A phenylalanine on one strand of the target lies in the middle of the site studied here, with a helix and charged loops nearby. The target is a DUF4440 domain-containing protein from Hyphomicrobiales, and the binder is a 90-residue miniprotein. All structures and binding outcomes below are computed, and none has been measured.

Target sequence: MKTTGRNRVAAATLSVAALLSLAWPSDVGAQEADVKAAIDASQAAIHARDVGAIAKVWSHGADVTLVNPGDKTVAVGWDAVRGRWEAVFTILSGVDIKQTDGPYITVTDTIAHAVGIVHVGLRFKSQEAREADFVETDVLRKQDGRWLVVSHTAKPL

Starting binder: EEEEEEFENFLYDSERARALHRFAKSFVAKKKLSPSSFDKVVDLAIDYLKERRENGKGPPPDITGEELEELLDDYFNENYDNEEFREKLE

Each mutant is made from the best design so far, the incumbent, and compared with it.

Are L11E and H21R together a good or bad idea for binding? The binder's L11, in helix 1, grazes target I91, and its H21, in helix 2, rests against target E86 and T90.

Result: A bad idea; predicted binding drops sharply, and the mutant has no reliable placement. Charged side chains may fit poorly beside I91 and T90, but neither change can be blamed alone.

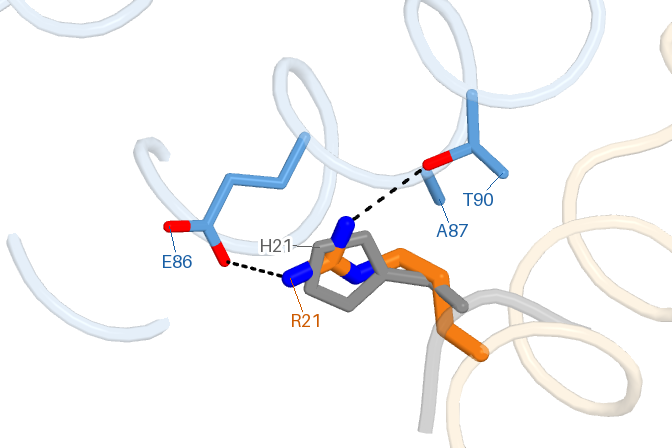
H21R near target E86, A87 and T90, with the old side chain gray, the new one orange and target residues blue. In every panel, a dashed line is a polar contact in that particular model; the text counts only contacts that most of the models share.

Would D13N with H21Q improve, impair or maintain predicted binding? Binder D13, in the loop after helix 1, brushes target K72, while H21 meets E86 and T90.

Result: It is predicted to impair binding severely, leaving no trustworthy pose. Losing a negative charge near K72, a ring against T90, or both could be responsible.

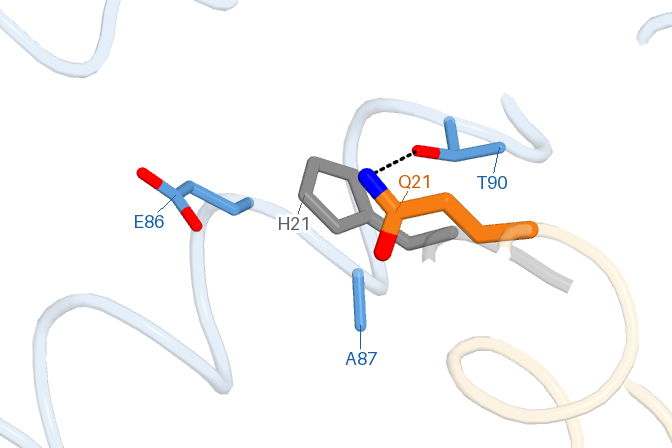
H21Q near target E86, A87 and T90.

Is it true that I46R would leave binding unaffected? Binder I46, in helix 3, sits against S126 in a target loop.

Result: No, predicted binding falls steeply and the binder's position becomes uncertain. A long, positive side chain may be unwelcome so near target K125.

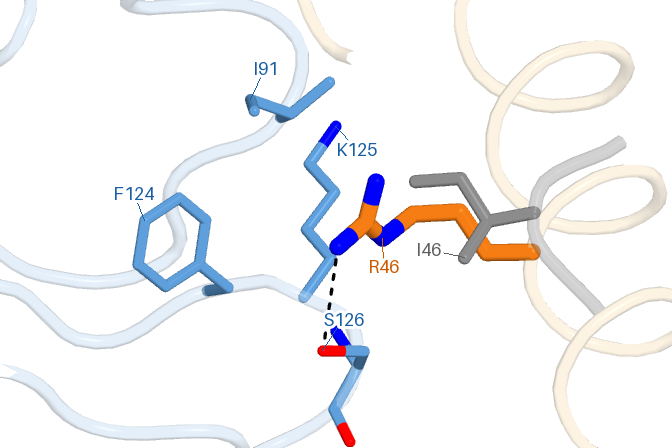
I46R near target I91, F124, K125 and S126.

Is E8V a good or bad idea? Binder E8, in helix 1, lies against target F124.

Result: A good idea; predicted affinity rises, and this mutant becomes the incumbent. V8 keeps F124 and adds target E128 and R130. A compact, nonpolar group probably suits the aromatic ring better, and it removes a negative charge near E128.

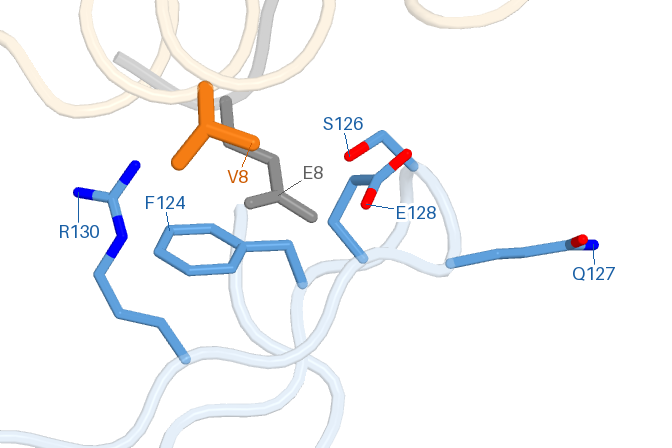
E8V among target F124, S126, Q127, E128 and R130.

Does L11P improve, impair or maintain predicted binding? Binder L11 makes only glancing contact with target I91 and S126.

Result: It is expected to impair binding. The binder shifts and P11 meets target L122. Binder R18 and H21 gain contacts with the target helix, but F7 loses S126 and V8 loses F124. Proline, lacking a backbone NH, may distort helix 1.

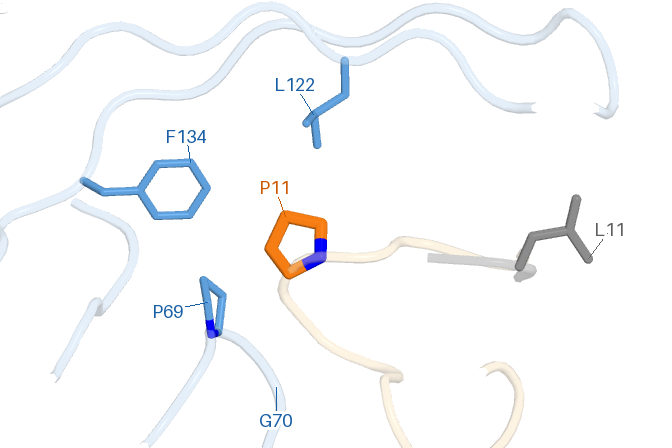
L11P with target P69, G70, L122 and F134, the old binder laid onto the new pose.

Would binding be indifferent to F38Y? Binder F38, in helix 3, leans on target T90.

Result: No, modelled binding is far weaker, with no dependable pose. The only addition is a hydroxyl, which may lack room or a hydrogen-bond partner.

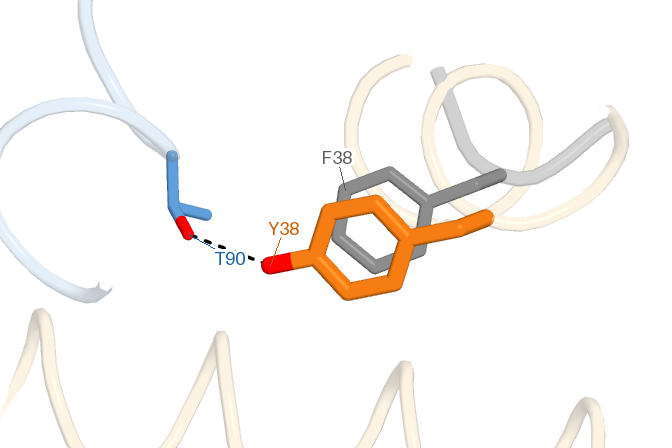
F38Y beside target T90.

Good idea or bad idea: I46M? The incumbent's I46 touches target S126.

Result: Bad idea; predicted binding drops. M46 reaches target I91 and K125 as well as S126, and binder Y12 picks up G70, so the contacts do not explain the loss. Flexible methionine may cost more to hold still than branched isoleucine.

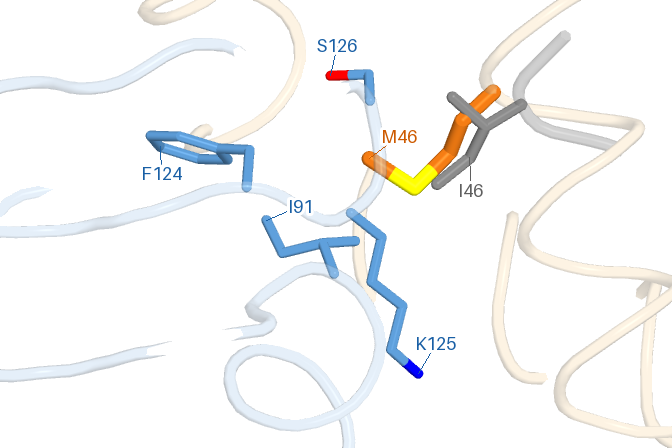
I46M near target I91, F124, K125 and S126.

What would N9D do to binding? Binder N9, in helix 1, hydrogen-bonds to target R130.

Result: It is predicted to improve binding, and is carried forward. D9 forms a salt bridge with R130, probably strengthening the pairing by adding charge at almost the same shape. Elsewhere, binder L11 gains I91 and I46 gains K125, while Y12 loses V88 and I91.

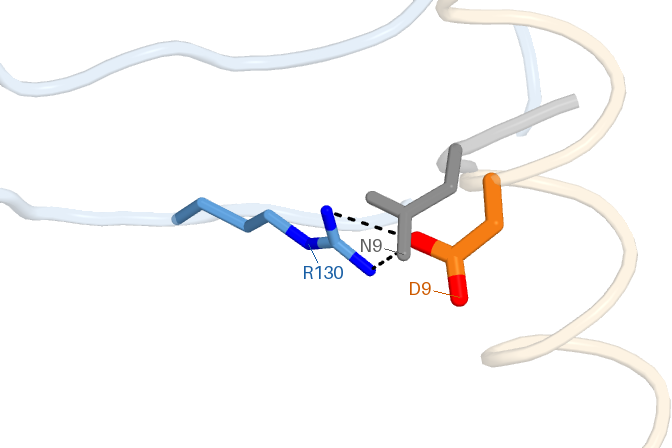
N9D beside target R130.

Is it true that D9N with I46V would leave binding unaffected? Binder D9 has its salt bridge to R130, and I46 contacts target K125 and S126.

Result: No, binding is predicted to drop. N9 returns to a hydrogen bond, while V46 keeps both partners. The previous mutant points to the lost salt bridge as a cause, leaving the effect of valine unknown.

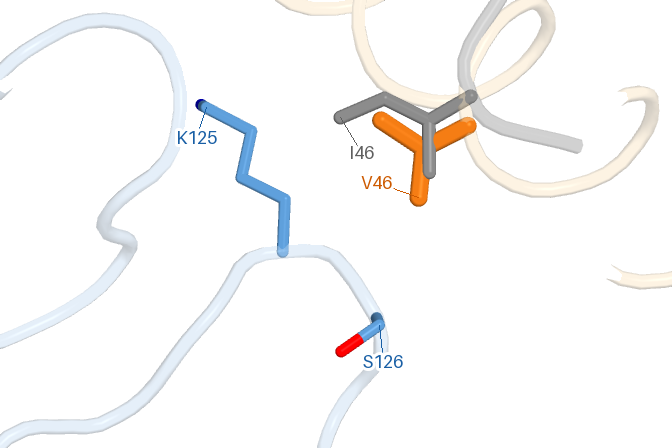
I46V beside target K125 and S126.

Is D13E a good or bad idea? In the incumbent, binder D13 forms a salt bridge with target K72.

Result: A bad idea; computed affinity falls. E13 only skims G70 and K72. The charge is unchanged, so the extra carbon probably carries the carboxylate out of position.

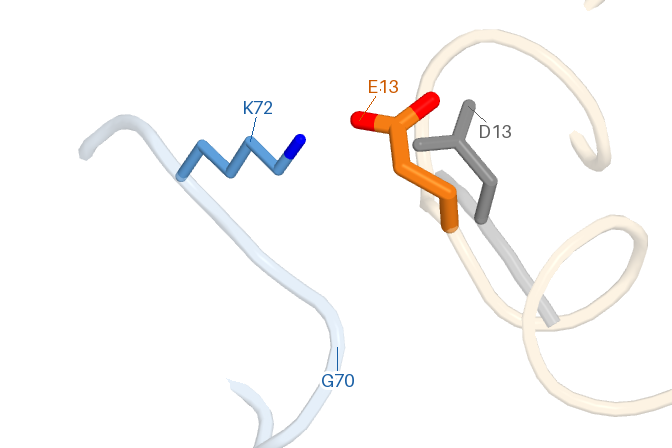
D13E near target G70 and K72.

Should D39T improve, impair or maintain predicted binding? Binder D39, in helix 3, makes a salt bridge with target K125.

Result: It impairs modelled binding. T39 hardly reaches K125, and binder L11 loses I91. A neutral hydroxyl seems a poor substitute for a carboxylate facing lysine.

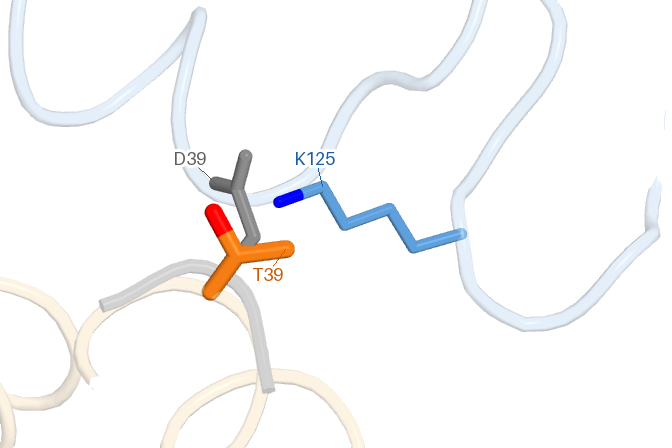
D39T beside target K125.

Would H21Y with D43T leave binding as it is? Binder H21 contacts target E86 and T90, now hydrogen-bonding to T90, and D43 in helix 3 just grazes K125.

Result: No, predicted binding rises, and both changes join the incumbent. Y21 lies against E86 and T90 and hydrogen-bonds to E86, while T43 stays marginal. Binder R18 leaves the like-charged R84, gaining a salt bridge to E86 and a hydrogen bond to the G83 backbone. These new bonds plausibly help, though neither change is tested alone.

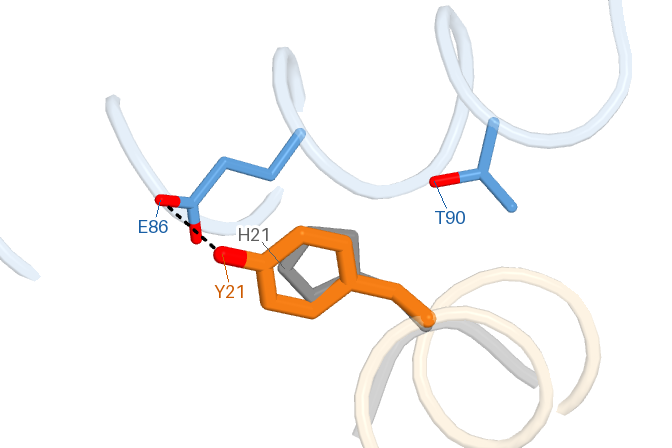
H21Y beside target E86 and T90.

Good idea or bad idea: V8Y? Binder V8 nestles among target F124, E128 and R130.

Result: Bad idea; predicted binding drops a long way. Y8 keeps F124 and E128 and hydrogen-bonds to S126, but loses R130. Binder F7 and K50 both lose S126, and R16 comes near the like-charged K72. The ring is probably too bulky to fit without displacing its neighbours.

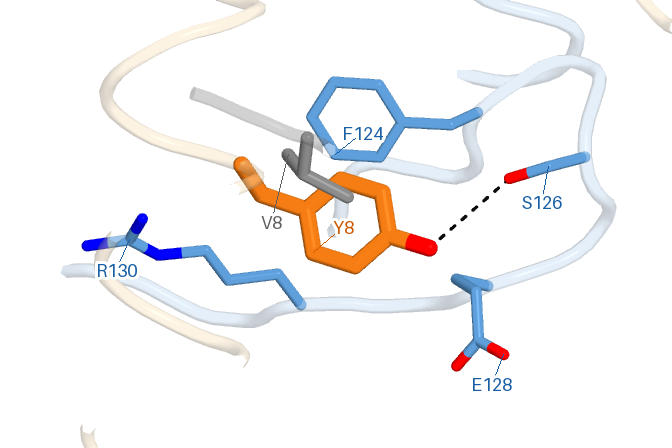
V8Y among target F124, S126, E128 and R130.

Does V42A improve, impair or maintain predicted binding? Binder V42, in helix 3, touches target T90 and K125.

Result: It is expected to improve binding, giving a new incumbent. A42 keeps only K125, but binder I46 gains contact with I91 and K125. The smaller side chain may let helix 3 settle closer.

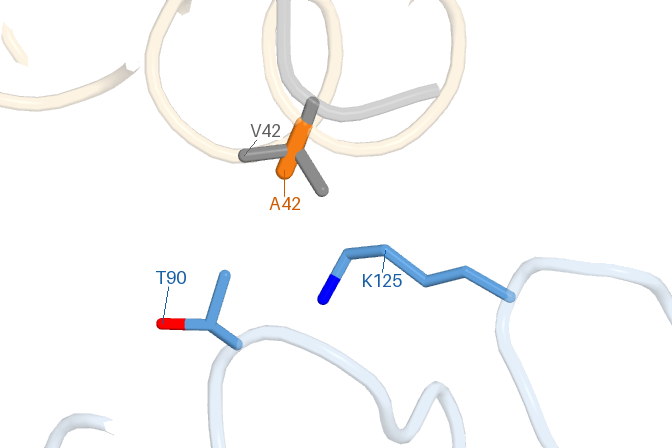
V42A near target T90 and K125.

Is it true that L11F with L20I would make no difference? Binder L11 lightly touches target I91 and S126, and L20, in helix 2, lightly touches T90 and I91.

Result: No, binding is expected to fall sharply. F11 presses on I91, I20 only brushes T90, and binder Y12 loses V88. The ring may crowd Y12, or the branched isoleucine may disturb helix 2; the pair cannot be separated.

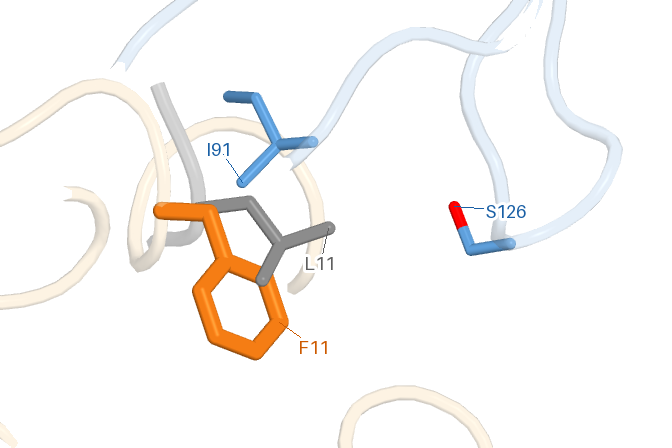
L11F near target I91 and S126.

Is F7Q a good or bad idea? Binder F7, in helix 1, rests on target S126.

Result: A bad idea; predicted affinity falls greatly. Q7 makes no lasting contact with the target. Binder V8 loses R130, A17 loses I91, and K50 loses a salt bridge to E128, suggesting that the ring braces much of the interface.

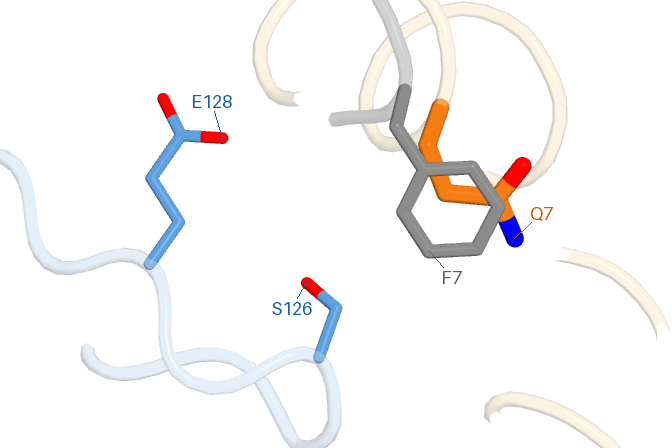
F7Q near target S126 and E128.

The best design overall is the V42A mutant, which carries E8V, N9D, H21Y, V42A and D43T. It has a confidently modelled interface and is predicted to bind far better than the start.

Final binder: EEEEEEFVDFLYDSERARALYRFAKSFVAKKKLSPSSFDKVATLAIDYLKERRENGKGPPPDITGEELEELLDDYFNENYDNEEFREKLE

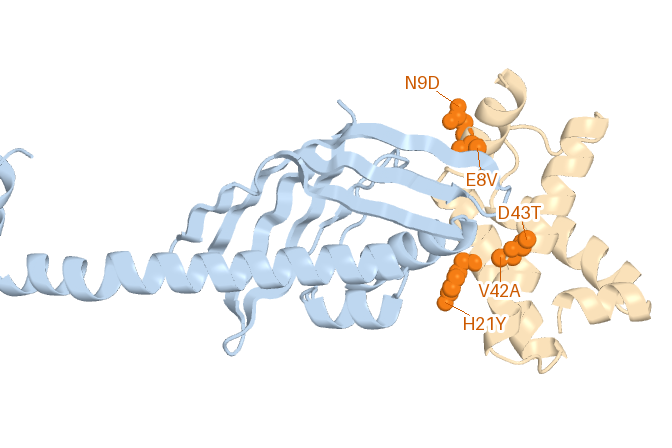
The whole final complex, with the target pale blue, the binder pale orange and side chains that differ from the start as orange spheres.

For this target, the predictions favor closely fitted nonpolar side chains over F124, I91 and the S126 loop. On the binder, that means phenylalanine at 7, compact valine at 8, alanine at 42 and isoleucine at 46. Phenylalanine at 38 covers target T90, while Y12 and A17, never varied, cover the patch around I91.

Around these, the predictions favor matched charges: binder aspartates at 9, 13 and 39, facing target R130, K72 and K125. In the final model, binder R18 and K50 also pair with target E86 and E128. Tyrosine at 21 appears to suit E86, though it is only tested alongside D43T.

They disfavor neutralizing binder position 9 or 39, lengthening the acid at 13, glutamate or tyrosine at 8, proline at 11, glutamine at 7, tyrosine at 38, and arginine or methionine at 46. Extra contacts alone do not ensure better predicted binding here, and a smaller side chain can serve better than a larger one.